Nanobody substitutions against SAGA-associated factor 29

The target was SAGA-associated factor 29 from Pancrustacea, a subunit of the chromatin-modifying SAGA complex. Its sequence, possibly a single domain, was: MQLHTAAVNDMVACLVRGSEGEDNWILAEVVSYNPATNKYEVDDIDEEQKERHTLSRRRVYPLPLMRANPEVNPEALYPKGSIVMALYPQTTCFYKAVINRLPTLATEEYEVLFEDPTYADGYSPPLMVAQRYVIQIKDVSKKK

The site combined strands and loops and was rich in acidic residues and tyrosines. The starting binder was a nanobody (VHH): EVQLVESGGGLVQAGGSLRLSCVASGISVRYSFMAWYRQPPGNERDWVATIPQSRTKYADSVKGRFTVSRDNAKNTLYLQMNSLEPEDTATYYCWDPQKSIWGQGTLVTVSS

Backbone model:
């Protein structure tokens, strides 16, 4: 459930369909929202591959500026072992990962393990991802 | 289904160059985090290079000699290999973290 409608210039995670018909979660910026069609326009922030997408509201996931403060509201953090979508460092795409270690301060990042079947246990070595860019999407994409 | 098909390998003399190709289907290289790996004969698979959407990182052993690029229209990832050394002899693979399938790879043999 989304807690608020994303505003113009908000950063969002978006579900876009690639040229091969596959689904991709990407980092994007809101350009506009059209209430007559219930669609967002978002800009892909990849400077080399800029593209504007028109997406239904259900494909747009807000990334709020406020971060959970582990000392004040630890319940807002995703627990260890949670399956999440996390922004891979130095990319604009979100990939499936598991929470390995929680931040202990509001400024600290999650430690995540990305799914990577080339490793024996199926996960990458630990990587750090800012809290803002770690999301749990309850409307799991339906695969046929 | 996702498939990654490598090509462009062959026999080359030390100091030479080759360009490898990885044609993807089932994923778009535009949105994909991708990497090149290589497996020297009798050894484990080694990381060569990683291309995030905006910036490429290279293993120290290939830095300055290898360059990764994409052609989104052809859904293809490239590895340009220059100043090849016998230690570069390996089967080269491309990789995408959303899928677990390794193809046959493409063999590069660098003769002294």
């Amino acid at each position: 459930m989304q807690l608020h409608t994303a505003a113009v210039n908000d950063m969002v995670a978006c579900l876009v369909r690639g040229s091969e018909g596959e689904d991709n979660w990407i980092l994007a910026e809101v350009v506009s929202y059209n209430p007559a069609t219930n669609k967002y326009e978002v800009d892909d922030i990849d400077e080399e591959q800029k593209e504007r997408h028109t997406l239904s509201r259900r494909r747009v996931y807000p990334l709020p500026l406020m971060r959970a403060n582990p000392e004040v509201n630890p319940e807002a953090l995703y627990p260890k072992g949670s399956i999440v979508m996390a922004l891979y460092p130095q990319t604009t795409c979100f990939y499936k990962a598991v929470i390995n270690r929680l931040p202990t301060l509001a400024t600290e990042e999650y430690e995540v393990l990305f799914e990577d079947p080339t490793y024996a246990d199926g996960y990458s070595p630990p990587l750090m991802v800012a809290q803002r860019y770690v999301i749990q999407i309850k409307d799991v994409s339906k695969k046929k | 289904e996702v498939q990654l098909v490598e090509s462009g390998g062959g026999l080359v003399q030390a100091g030479g160059s080759l360009r490898l190709s990885c044609v993807a289907s089932g994923i778009s290289v535009r949105y994909s985090f991708m990497a090149w790996y290589r497996q020297p004969p009798g050894n484990e698979r080694d990381w060569v290079a990683t291309i995030p959407q905006s910036r490429t990182k290279y293993a120290d052993s290939v830095k300055g000699r290898f360059t990764v690029s994409r052609d989104n229209a052809k859904n293809t990832l490239y590895l340009q290999m220059n100043s090849l050394e016998p230690e570069d002899t390996a089967t080269y693979y491309c990789w995408d973290p959303q899928k677990s399938i390794w193809g046959q790879g493409t063999l590069v043999t660098v003769s002294s």

Numbering is sequential along each chain, not by an antibody scheme. On the target, the site took in residues from V16 to I26, an acidic stretch from D44 to H53, residues from Y88 to Y95, and a loop from E115 to Y119. Nothing was measured; all structures and effects on binding were computed. Each variant was built on the best design so far, the incumbent, and its substitutions were carried forward only if it replaced that design.

The first variant changed Y to A at position 31 in CDR1. The tyrosine had rested against target V16, G18, N24 and I26, its backbone hydrogen-bonded to target Y95. The interface was predicted to be far less stable. No reliable pose emerged, but alanine probably left too little side chain to cover this patch.

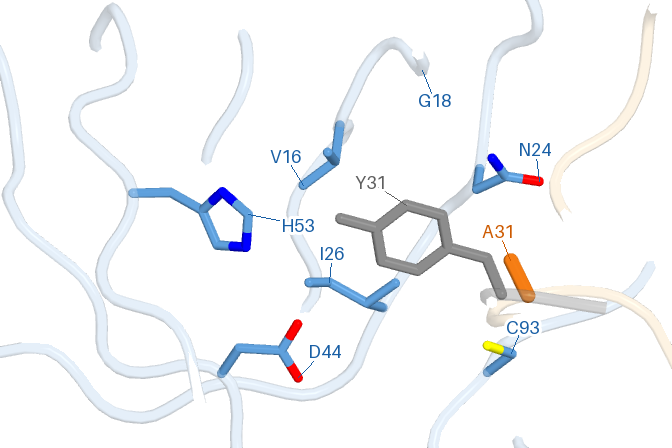
Y to A at position 31, with the old side chain gray, the new one orange and target residues, including V16, N24 and I26, blue. The close-ups each come from a single predicted structure, whose polar contacts are dashed; the text counts only contacts that most of the models share.

Next came S to Q at position 28, Y to F at 31 and W to Y at 95. Binder S28 had hydrogen-bonded to target S19 and E22, Y31 had covered the patch around target I26, and W95 had lain against target D116 and T118. Predicted affinity dropped sharply. The pose was uncertain, and no single substitution could be blamed.

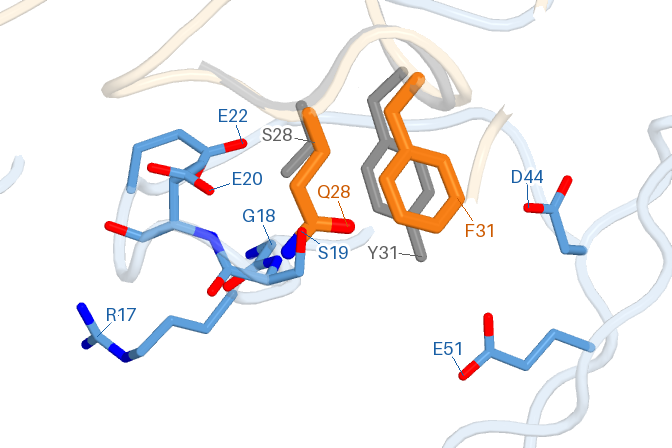
Y to F at 31 and S to Q at 28, overlaid on the earlier pose near target S19, E22 and D44.

Another variant combined R to T at position 30 with P to S at 52. The arginine had formed salt bridges with target D44 and E51 and a hydrogen bond to the Q49 backbone; the proline had touched target T91. Computed affinity seemed far lower than the incumbent's. The new contacts were unresolved, though removing a positive charge beside two carboxylates was a plausible cost.

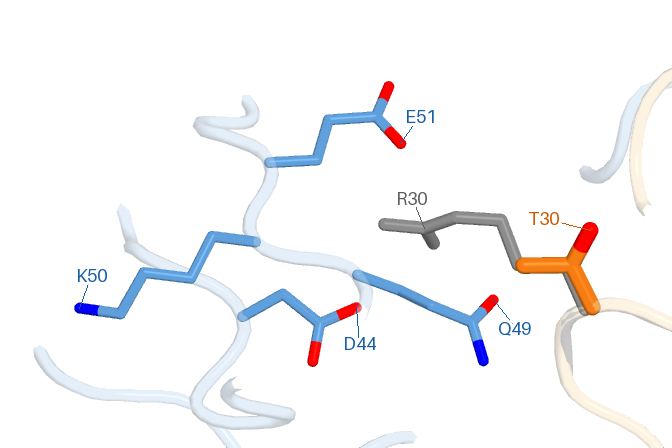
R to T at 30, overlaid on the earlier pose near target D44, Q49 and E51.

P to E at position 52 and Q to F at 98 replaced residues that had met target T91 and Y95, respectively. This nanobody ended up binding far worse in the prediction and could not be placed reliably. An added carboxylate may have suited the acidic site poorly, but its effect was not separated from the phenylalanine's.

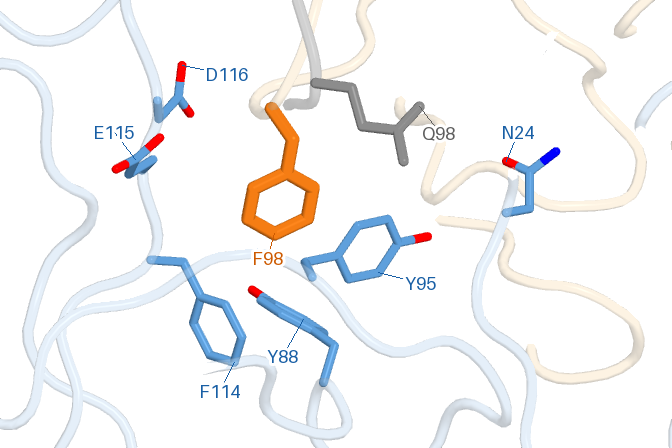
Q to F at 98, with target Y88, Y95 and E115.

I to F at position 27, F to L at 33 and Q to V at 98 were tried together. Binder I27 had grazed target E20 and E22, F33 had nestled against target Y88, T91 and Y95, and Q98 had also met that Y95. Affinity was expected to decrease. No dependable pose showed why, although smaller side chains at 33 and 98 might have covered the tyrosines less well.

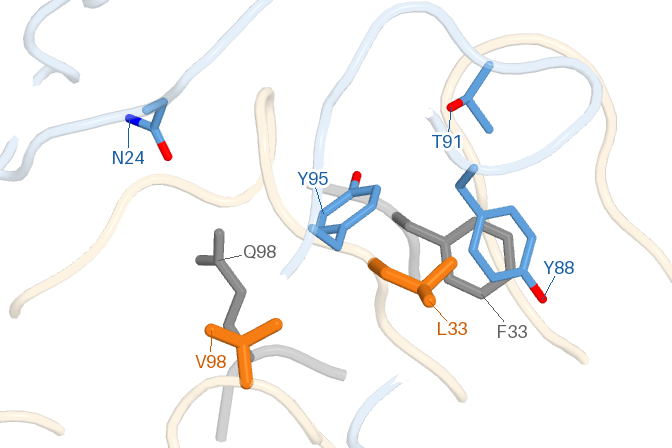
F to L at 33 and Q to V at 98, with target Y88, T91 and Y95.

G to P at position 26 came with S to L at 28. The glycine backbone had hydrogen-bonded to target E20, and the serine to target S19 and E22. With this pair, the target was predicted to be held far more weakly. The pose was unsettled, but proline lacks a backbone NH and leucine a hydroxyl, so either could have broken those bonds.

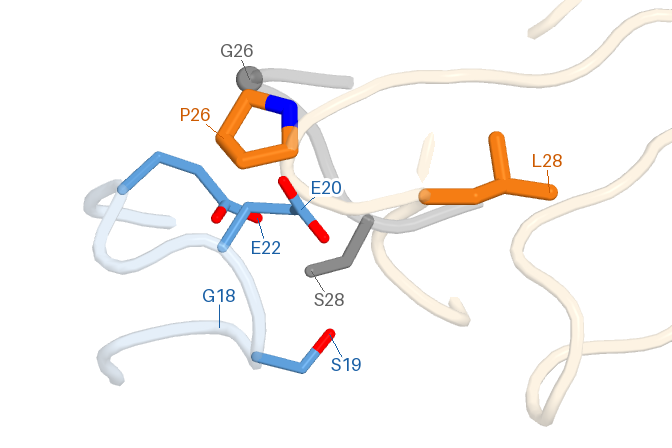
S to L at 28 and G to P at 26, overlaid on the earlier pose near target S19, E20 and E22.

S to P at position 28 was then made alone, replacing the serine that bonded to target S19 and E22. The modelled interface was much less stable, with no trustworthy pose. Proline removes both the hydroxyl and the backbone NH and restricts the loop's shape, any of which could have mattered.

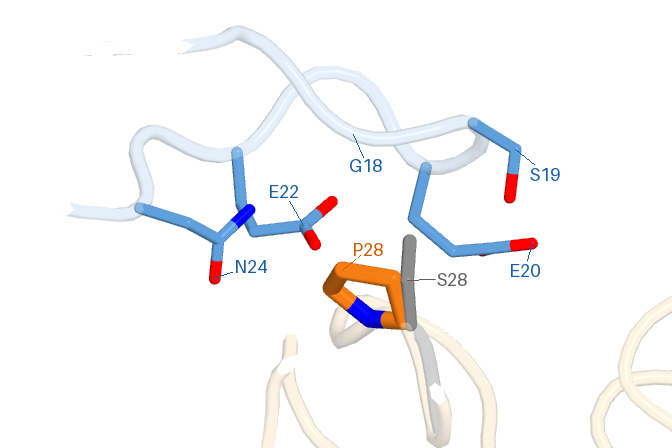
S to P at 28, overlaid on the earlier pose near target S19, E20 and E22.

R to L at position 30 was paired with S to R at 54. The old arginine had bridged target D44 and E51, while the serine had only brushed target D46 and E48. Predicted affinity fell steeply, and the contacts could not be assigned. An arginine in CDR2 apparently did not stand in for the one removed from CDR1.

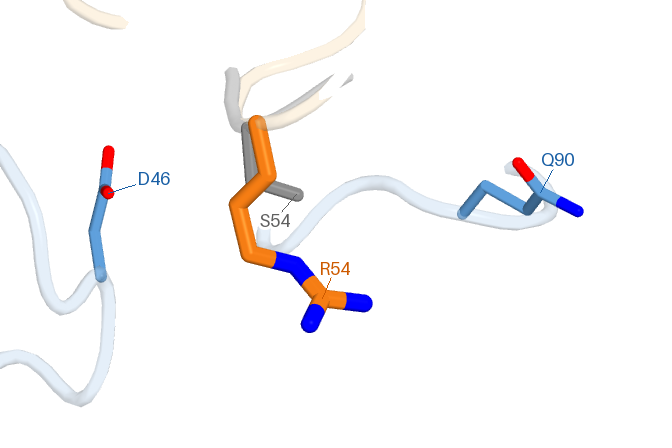
S to R at 54, overlaid on the earlier pose near target D46 and Q90.

The next variant carried R to Y at position 30, Y to F at 31 and P to Y at 97. The first two residues had engaged target D44 and E51 and the patch around target I26; the proline had skimmed target E115 and P117. Computed affinity appeared far below the incumbent's. Without a reliable pose, lost salt bridges were only one possible cause.

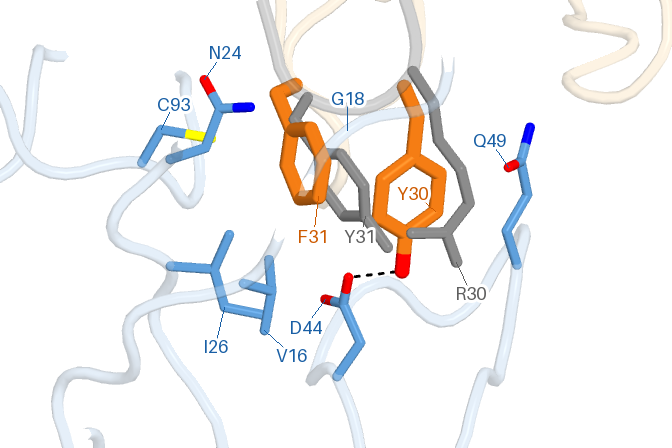
Y to F at 31 and R to Y at 30, with target V16, I26, D44 and Q49.

I to Y at position 27, Y to L at 31 and S to T at 32 all fell within CDR1. Binder Y31 had covered its patch, whereas I27 had only marginal contact with target E20 and E22, and S32 with target Y95. The nanobody came out binding far worse in the model. Its placement was uncertain, and the loss could not be pinned on any one substitution.

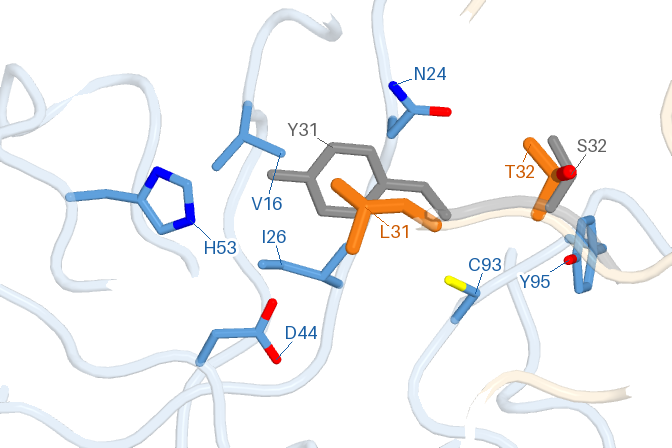
Y to L at 31 and S to T at 32, overlaid on the earlier pose near target N24, I26 and Y95.

M to L at position 34 changed a CDR1 residue with no persistent target contact. Affinity was expected to increase, and this variant became the incumbent. The leucine made no lasting contact either, and binder P52 lost its contact with target T91, so the contacts did not explain the gain. Leucine may have supported the loop from within the nanobody.

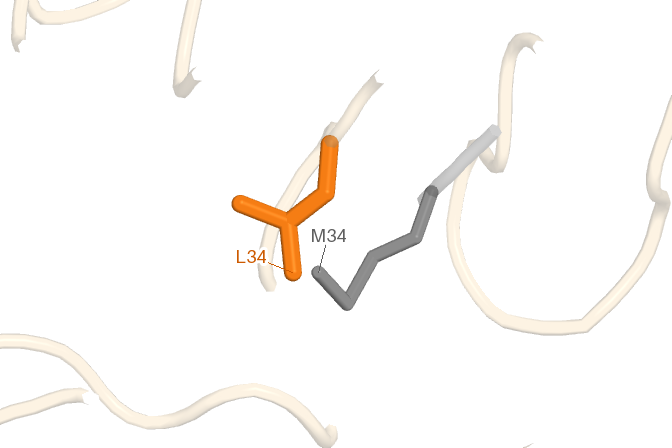
M to L at 34, with no target residue close enough to draw.

F to R at position 33 and Q to T at 98 followed. The phenylalanine had lain against target Y88 and Y95; the glutamine had touched target Y95 and K96 and hydrogen-bonded to the K96 and E115 backbones. The predicted hold on the target was weaker. Arginine kept both tyrosine contacts and bonded to target Y88 and the E115 backbone, but threonine made no consistent contact, and binder Q53 left target C93. Losing the glutamine's reach may have outweighed the new bonds.

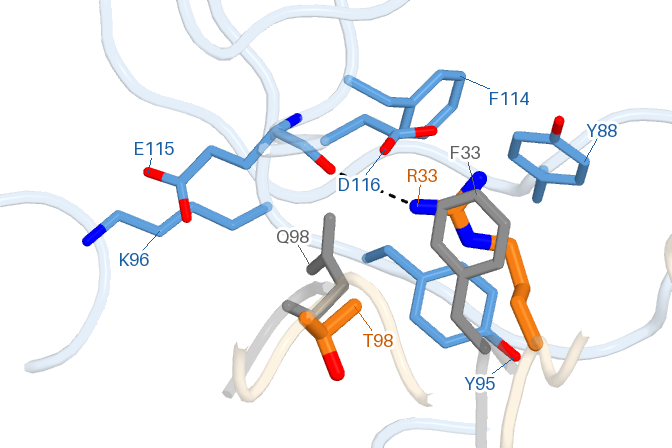
F to R at 33 and Q to T at 98, with target Y88, Y95, K96 and E115.

P to I at position 52 came with S to K at 100. In the incumbent, the proline sat against target Y88 and Y95, and the serine scarcely reached target P117. The interface was predicted to be more stable, and both substitutions were carried forward. Isoleucine met the same tyrosines, while lysine found no steady partner. Elsewhere, binder K57 gained a salt bridge to target D116, binder F33 met that aspartate, and binder R55 bonded to the target P89 backbone, although binder Y31, F33 and Q53 lost contact with target G18, Y88 and C93, respectively. Replacing the proline may have let CDR2 settle differently, but neither substitution was tested alone.

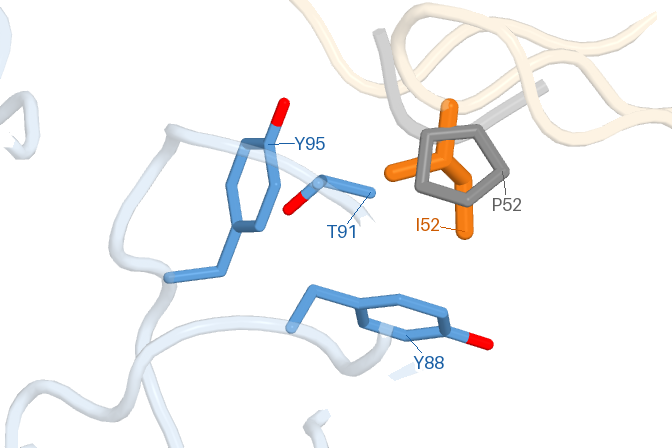
P to I at 52, with target Y88, T91 and Y95.

S to L at position 54 replaced a serine at the fringe of target E48 and Q90. Predicted affinity was essentially flat, so the incumbent stayed. Leucine leaned on target E48 and binder Q53 regained target C93, while binder Q98 lost target Y95. A nonpolar side chain probably had little to gain beside a glutamate.

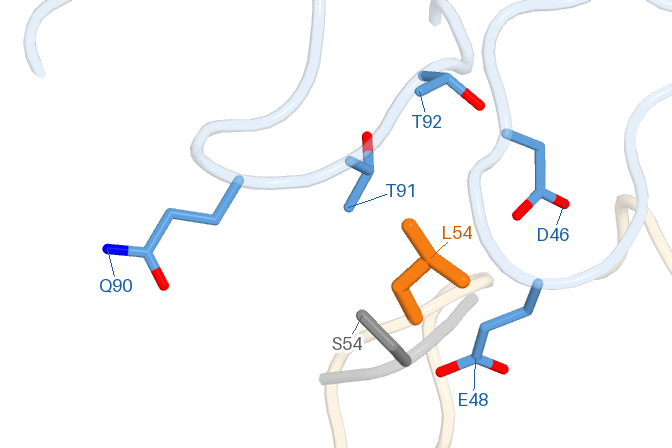
S to L at 54, with target D46, E48 and Q90.

P to I at position 97 altered a CDR3 residue resting on target P117. Computed affinity seemed about the same, and the substitution was not kept. Isoleucine reached target D116, P117 and T118, and packing was added elsewhere at target Y88, T91 and C93, but binder K57 lost its salt bridge to target D116. The changes may have cancelled out.

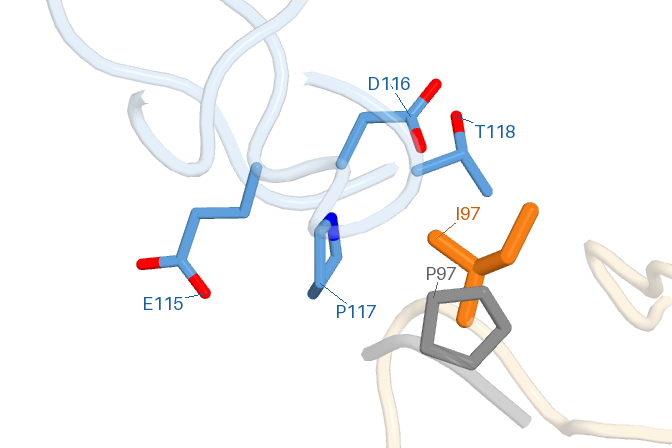
P to I at 97, with target D116, P117 and T118.

G to N at position 26 and R to N at 30 replaced the glycine bonded to target E20 and the arginine paired with target D44 and E51. The nanobody ended up with far worse predicted binding. Both asparagines made only glancing contact, and binder K57 also lost its bridge to target D116. Short, neutral asparagine probably could not do the arginine's job, consistent with the other replacements at 30, though none was made alone.

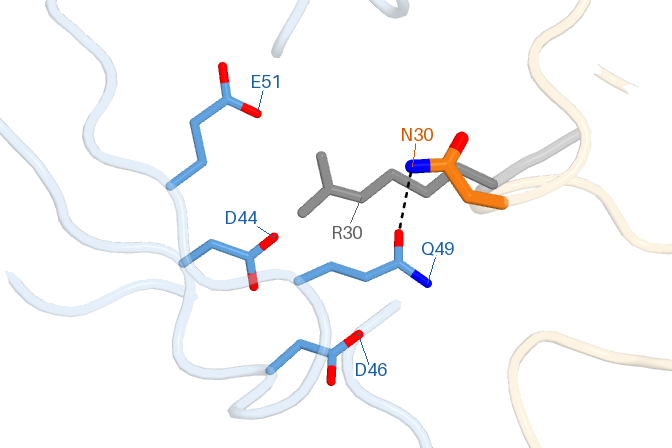
R to N at 30, with target D44, D46, Q49 and E51.

R to M at position 55, K to R at 57 and P to S at 97 were combined. Binder R55 had hydrogen-bonded to target P89 and Q90, K57 had engaged target D116 and Y119, and P97 had touched target P117. Affinity was expected to rise, making this the incumbent. Methionine lay against target Q90, and serine kept the contact with target P117. The new arginine retained the lysine's salt bridge and hydrogen bond, while also bonding to target T118 and lying against Y119. Binder T50 gained a bond to target T118, binder Q53 traded packing on target T92 for C93, and binder Q98 lost its bond to target E115. Arginine's broad, flat end plausibly suited the loop, but the credit could not be divided.

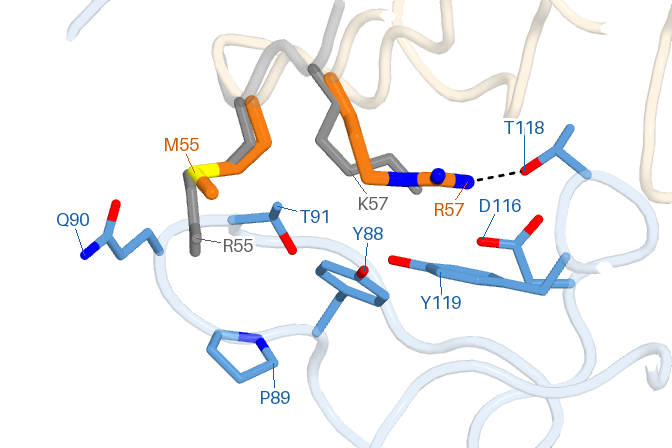
K to R at 57 and R to M at 55, with target Q90, D116, T118 and Y119.

Y to L at position 31 was joined by M to L at 55. The tyrosine had covered target V16, N24, I26 and C93, and the methionine target Q90. The target was predicted to be held about equally tightly, and the incumbent remained. Binder L31 kept those contacts except target V16, along with the backbone bond to target Y95, and binder L55 spread across target Y88, Q90 and T91. Binder S28 lost its hydrogen bonds to target S19 and E22, while binder R30 gained a salt bridge to target D46. Leucine apparently supplied enough bulk at 31 in this setting, perhaps helped by the gains elsewhere.

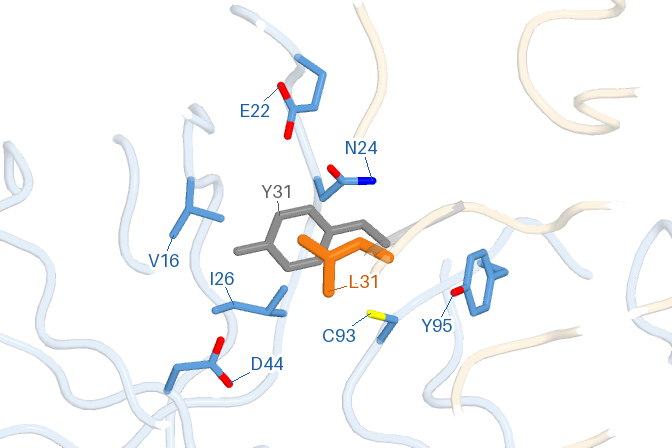
Y to L at 31, with target V16, N24, I26, C93 and Y95.

The best design carried M to L at 34, P to I at 52, R to M at 55, K to R at 57, P to S at 97 and S to K at 100. It was predicted to bind far better than the start, with a confidently modelled interface. Its sequence was: EVQLVESGGGLVQAGGSLRLSCVASGISVRYSFLAWYRQPPGNERDWVATIIQSMTRYADSVKGRFTVSRDNAKNTLYLQMNSLEPEDTATYYCWDSQKKIWGQGTLVTVSS

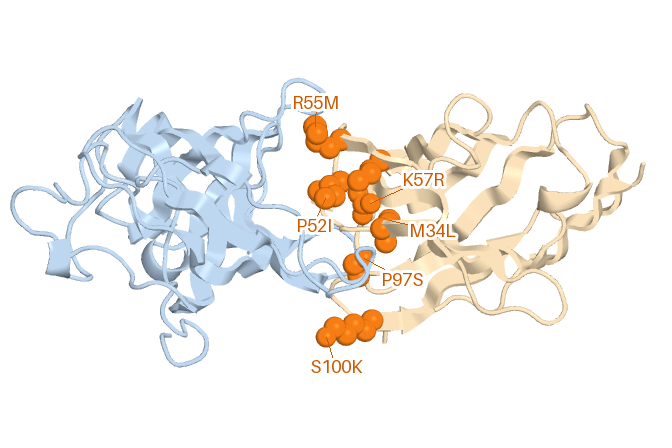
The final complex, with the target pale blue, the binder pale orange and side chains that differ from the start as orange spheres.

In CDR1, the predictions favored arginine at 30 facing target D44 and E51, a bulky hydrophobic side chain at 31 over target N24, I26 and C93, and phenylalanine at 33 against target Y95. Glycine at 26 and serine at 28 supplied hydrogen bonds to target S19, E20 and E22. Leucine at 34, which had no steady target contact, gave the only gain traced to a single substitution.

Beyond CDR1, the favored binder had isoleucine at 52 against target Y88 and Y95, glutamines at 53 and 98 reaching target T92 and Y95, methionine at 55 on target Q90, and arginine at 57 engaging target D116, T118 and Y119. Most of these preferences rested on grouped substitutions or modelled contacts alone. The predictions argued against proline at 28, alanine at 31, and combinations that removed the charge at 30 or the glutamine at 98, while extra hydrophobic bulk at 54 or 97 brought no clear benefit.